# Designing a nanobody against Pseudomonas SMI1-KNR4

The target is the SMI1-KNR4 cell-wall protein from Pseudomonas: MSDNPVSDDRIERYVRLMTDYLPANQRPQGCAPALLERAAQQFRREFGSELPQACLRVLRVADGVDHNGLTLWPVNHRGLPFRQNLFEANRDLRDSFDEDLIYLAQLDEELYVYDTRSQEYQAIEMVGLPVWEQFASAEEMFLFLLERAWGEAI

The starting nanobody, numbered sequentially along its chain: QVQLQESGGGSVQAGGSLRLSCVASGSIFSKYDMDWYRQAPGKQRELVAGIFTDGSTMYGDFVKGRFTISRDNAKNTVYLQMDSLKPEDTAVYYCAAVYSDRGGLDDLYWGHGTQVTVSS

Here is the predicted structure of the unmutated complex.
């Protein structure tokens, strides 16, 4: 648990680093709490799974992140640079690859997922879907992913 | 762009009922998911209920069966039937429309709000 009352969330810090340099008209806004609740209810209804708190923390800061091959899908943002929102991405990826996975992020050809069968968070390759890293929590997965995408620890 | 106008707010004693209405214009109503939100002074806006284009519904946890959302596509209207009202339900209630063209949460369009006051 962070003891810093001003800023205590490394996930939030990475997301701000990846978005604050953008021009104001291209900088994603965070989702209001009511919209996050709505998105979480729709996600649960459609896919039978909860959005993890790590994912909600990203969305509160930025509704979508597109940085050096990293895609964190938006829930309310429409248009570029995102081809799909979180719901569309999950529909397509579950149809195309594995319907028992919940897809939370993509970094180049890597997918970051929750496996509903094993109840584990995993990094997988898009080709053949081999699991090459496992995480005890969504928070660990997102910190690993964000550090990889940023290129250094913060 | 869709335009939304809420009505039916007012004052009621605890245990009473109110029915809110929201009339939509300026776009094809049947293509929108319709939501109700509320916001009390000094508090964050929160989801009350939603009804999707296929007629399925969702509710905020605090509702606990007391409210019912419904829609009438012929009248371009969404309703919120509020029963067993409590003082903590006092808030401005907002109608919102979500265009579901991509089958997800896209831009929301907000109404102006209607005040609901529940006194003990």

All structures and effects here are a model's predictions, plausible but not experimentally verified.

## CDR contacts along the target's R38–R45 helix

The first candidate combines D33N in CDR1 with G104R in CDR3, and predicted affinity decreases sharply. The model cannot place it reliably on the target. Binder D33 forms a salt bridge with target R38, which neutral asparagine cannot keep, while G104R puts a long cation where glycine only grazes the target. Either could be responsible.

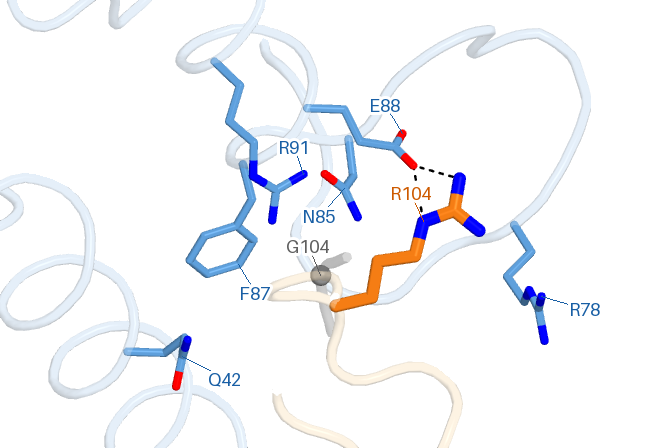
G104R near target N85, F87 and E88, with old side chains gray, new ones orange and target residues blue. Dashes in these pictures mark polar contacts in a single prediction; the text follows the consensus of the predictions, so the two can differ.

With M58I in CDR2 and L105G and L108I in CDR3, the design ranks worse. Glycine gives up the leucine's packing against target R38, V75 and N76, and I58 trades target R38 for R45. Binder D54 also loses its salt bridge to R45. New contacts, including I108 against target L35, apparently do not compensate.

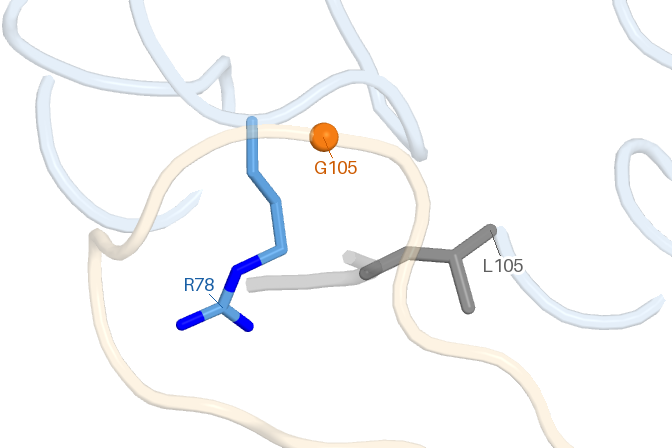
L105G and target R78, with the old binder overlaid on the new pose.

F52W with S56G, both in CDR2, is predicted to be helpful and becomes the baseline. Tryptophan lies against target Q42 and R45 as phenylalanine did, while glycine gives up a hydrogen bond to R45. The larger ring may cover those long side chains better, though the two mutations are not tested separately.

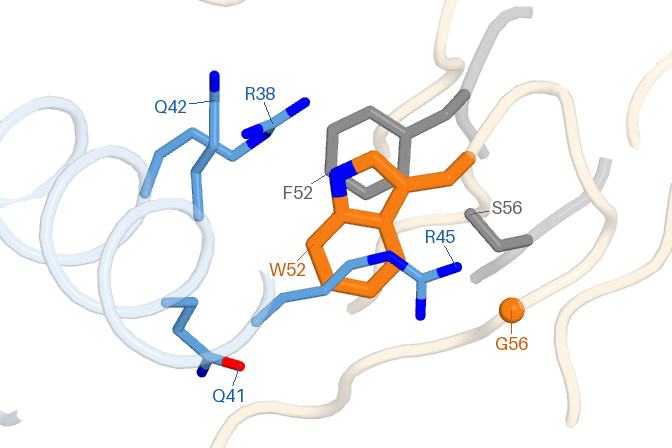
F52W and S56G beside target Q42 and R45.

The modelled interface deteriorates badly under D35T in CDR1 and G104I in CDR3, leaving no reliable pose. Binder D35 both touches target R38 and pairs with its charge. Threonine removes that charge, and isoleucine may crowd the CDR3 loop.

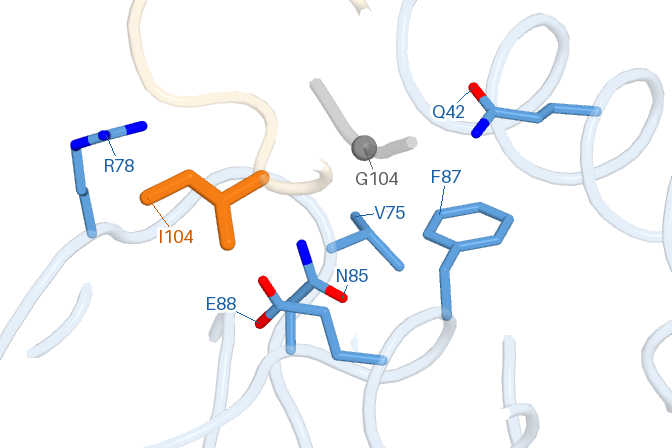
G104I near target V75, N85 and F87, overlaid on the earlier design's pose.

Combining D35W, G104S and L105Y ranks far worse, again without a dependable pose. The D35 salt bridge to target R38 is no longer possible. A bulky aromatic also replaces binder L105, which sits against target L35, R38 and N76 and makes a backbone hydrogen bond with V75.

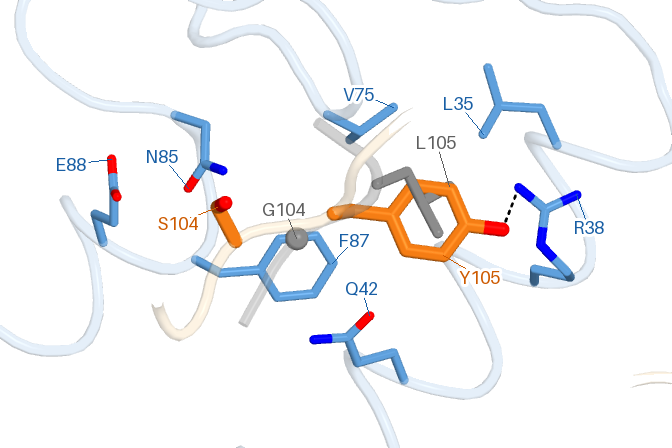
L105Y and G104S near target L35, R38 and V75.

## CDR3 and the target surface around N76, R78 and E88

Predicted affinity increases with R102S and L108V, and both join the baseline. Binder R102 forms a salt bridge with target E88 but also sits close to the like charge of target R78. Serine still touches E88, keeps the backbone hydrogen bond to target R91 and adds a hydrogen bond to target N85. Relief of repulsion plausibly outweighs the lost salt bridge. V108 makes no lasting contact, while binder W52 gains a hydrogen bond to target Q42.

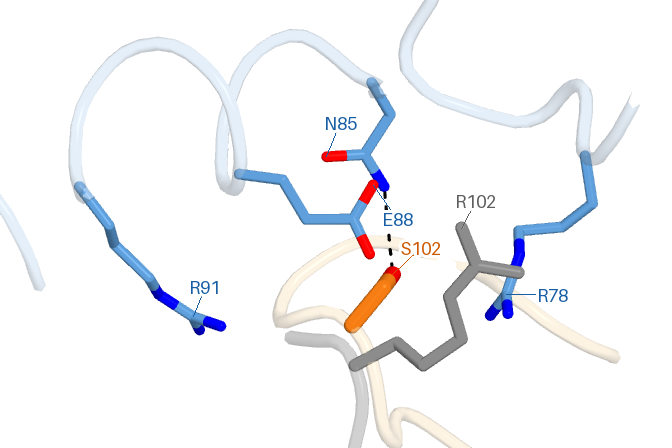
R102S among target R78, N85, E88 and R91.

Next come S100T, L105I and D106S, and the modelled interface improves, so all three are carried forward. I105 stays against target L35 and N76 and adds a backbone hydrogen bond to N76. It leaves target R38, against which binder D33 and V98 now pack. Binder S102 reaches target N85 through a backbone hydrogen bond instead, and T100 makes only light contact. The loop seems to settle better overall, even though D106S removes a salt bridge to target R78.

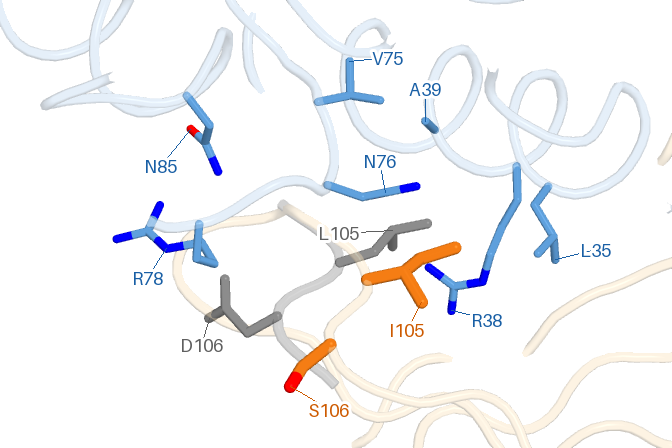
L105I and D106S near target L35, N76 and R78.

T100W with G104M is predicted to be very harmful. Both larger side chains find partners: W100 meets target Q42 and F87, and M104 meets target N76, H77 and R78. However, framework residues Y37 and L47 lose contact with target L35 and R38 respectively, and binder S102 loses its bond to target N85. The added bulk may shift the nanobody out of its earlier fit.

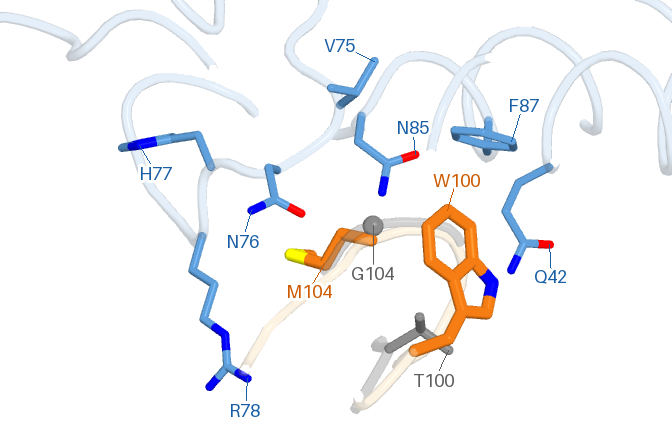
G104M and T100W near target Q42, N76, H77, R78 and F87.

## CDR1 and CDR2, with their CDR3 partners

A candidate carrying D33S, D54L and V98Y ranks far below the baseline, and its position on the target is uncertain. Two salt bridges are removed at once, from binder D33 to target R38 and from binder D54 in CDR2 to target R45. Tyrosine may also be too large for the spot where V98 rests against R38.

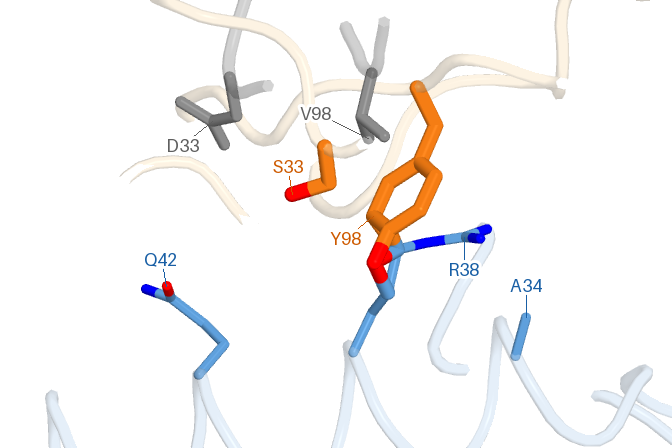
V98Y and D33S near target A34, R38 and Q42.

For Y59R in CDR2 with V108S in CDR3, predicted affinity decreases steeply. The local contacts do not explain it: R59 keeps the backbone hydrogen bond to target Q41, and V108 only brushed target L35. The visible losses lie elsewhere, with binder Y37 leaving L35 and binder S102 losing its packing against target E88 and its bond to N85.

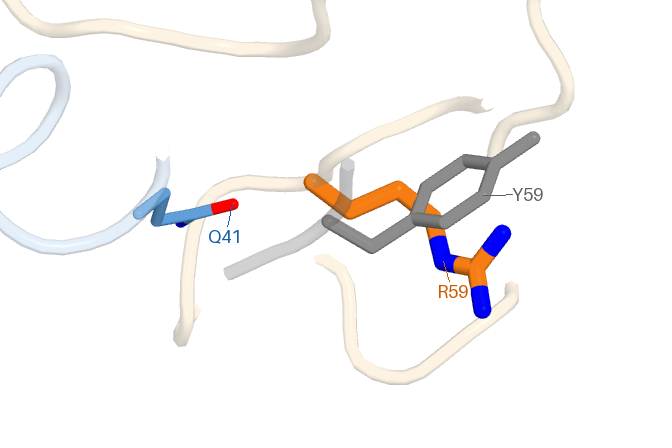
Y59R beside target Q41.

W52Y together with I105G makes the modelled interface deteriorate markedly. Tyrosine preserves the contacts with target Q42 and R45, but glycine loses the packing against target L35 and N76 and the backbone bond to N76. Position 105 is therefore the likelier cause, consistent with the earlier glycine there.

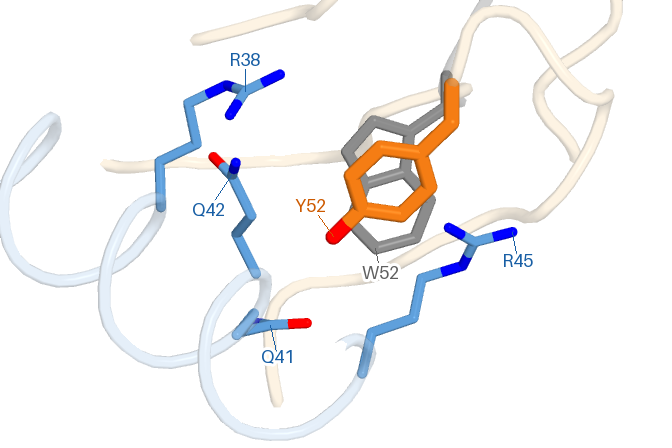
W52Y beside target Q42 and R45.

D33K and G104Y are predicted to be strongly harmful as a pair, and no convincing complex emerges. Lysine puts a positive charge where binder D33 paired with target R38, so repulsion is likely. Tyrosine also demands much more room than G104, which lies near target V75, N76, N85 and F87.

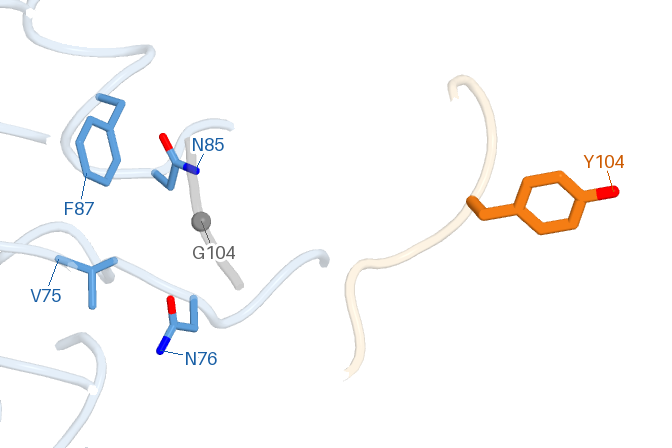
G104Y near target V75, N76, N85 and F87, overlaid on the earlier design's pose.

## The CDR3 tip and the CDR2 face

With D101P and G103Y in CDR3, the candidate ranks worse. Y103 gains packing against target F87 and R91 and a backbone hydrogen bond to target Q42. Proline, however, removes the D101 salt bridge to target R78 and restricts the backbone. Binder S102 loses its bond to R91, and framework W110 leaves target L35. These losses seem to outweigh the new aromatic contacts.

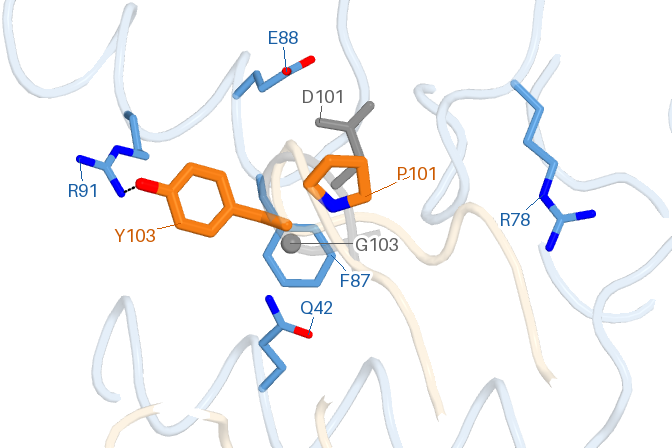
G103Y and D101P near target Q42, R78, F87 and R91.

Predicted affinity decreases greatly for W52L with M58D, which the model cannot dock with confidence. Leucine lacks the broad ring that covers target Q42 and R45. Aspartate might seem a good partner for target R38, but it is much shorter and more polar than M58, which lies against R38 and Q41.

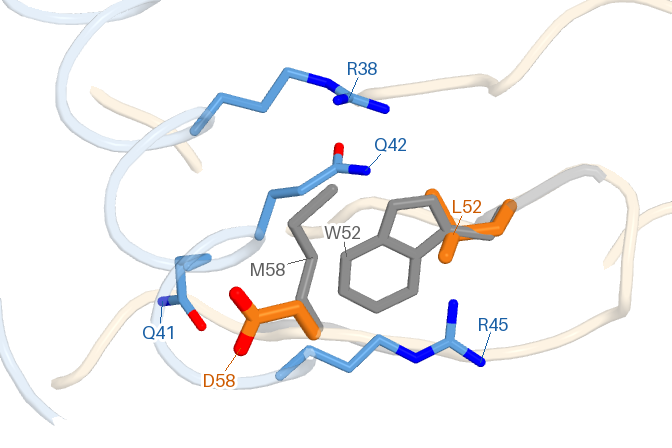
W52L and M58D near target R38, Q41, Q42 and R45, overlaid on the earlier design's pose.

Pairing G104T with I105E ranks much worse. Both new residues merely graze target R78, and the glutamate forms no salt bridge with it. The I105 contacts with target L35 and N76 disappear, as do the binder S102 bonds to target N85 and E88. A charged side chain probably suits this partly nonpolar site poorly.

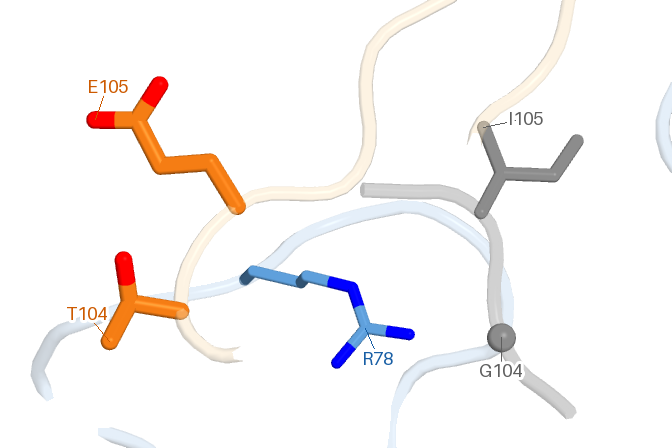
I105E and G104T near target R78, with the old binder overlaid on the new pose.

## The interface as a whole

The best design carries F52W, S56G, S100T, R102S, L105I, D106S and L108V. It ranks far better than the start and has a confidently predicted interface.

Its sequence is: QVQLQESGGGSVQAGGSLRLSCVASGSIFSKYDMDWYRQAPGKQRELVAGIWTDGGTMYGDFVKGRFTISRDNAKNTVYLQMDSLKPEDTAVYYCAAVYTDSGGISDVYWGHGTQVTVSS

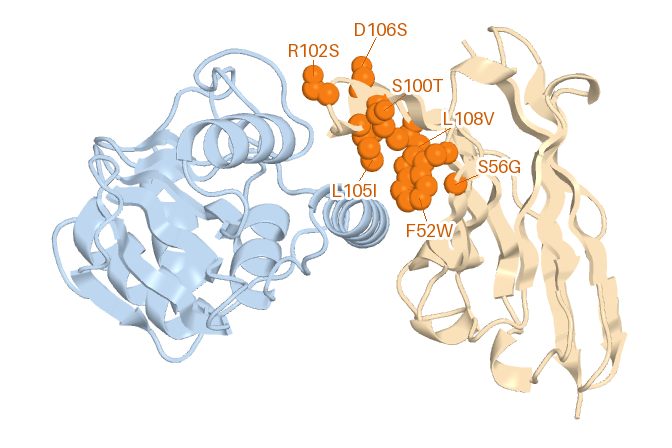
The final complex, with the target pale blue, the binder pale orange and side chains that differ from the start as orange spheres.

Because every candidate changes several residues, the preferences at individual positions are inferences. The predictions favor acidic side chains facing the target's arginines: binder D33 and D35 at R38, D54 at R45, and D101 at R78. Not every salt bridge is needed, since those of binder R102 and D106 disappear in improved designs.

Around those charges, the predictions favor close packing. On the target's helix, that means a broad aromatic at binder position 52 over Q42 and R45, M58 and V98 against R38, and the Y59 backbone bond to Q41. Framework Y37, L47 and W110 cover the stretch from target A34 to R38. In CDR3, a small polar residue at 102 suits target N85, E88 and R91, and a branched aliphatic at 105 suits target L35 and N76.

The predictions argue against neutralizing or reversing the aspartates, placing a positive charge near target R78, or putting glycine or glutamate at binder position 105. Binder G104 is best left alone, as every candidate that replaces it ranks far worse. Extra bulk in CDR3 also calls for caution, because its new contacts come with the loss of established ones.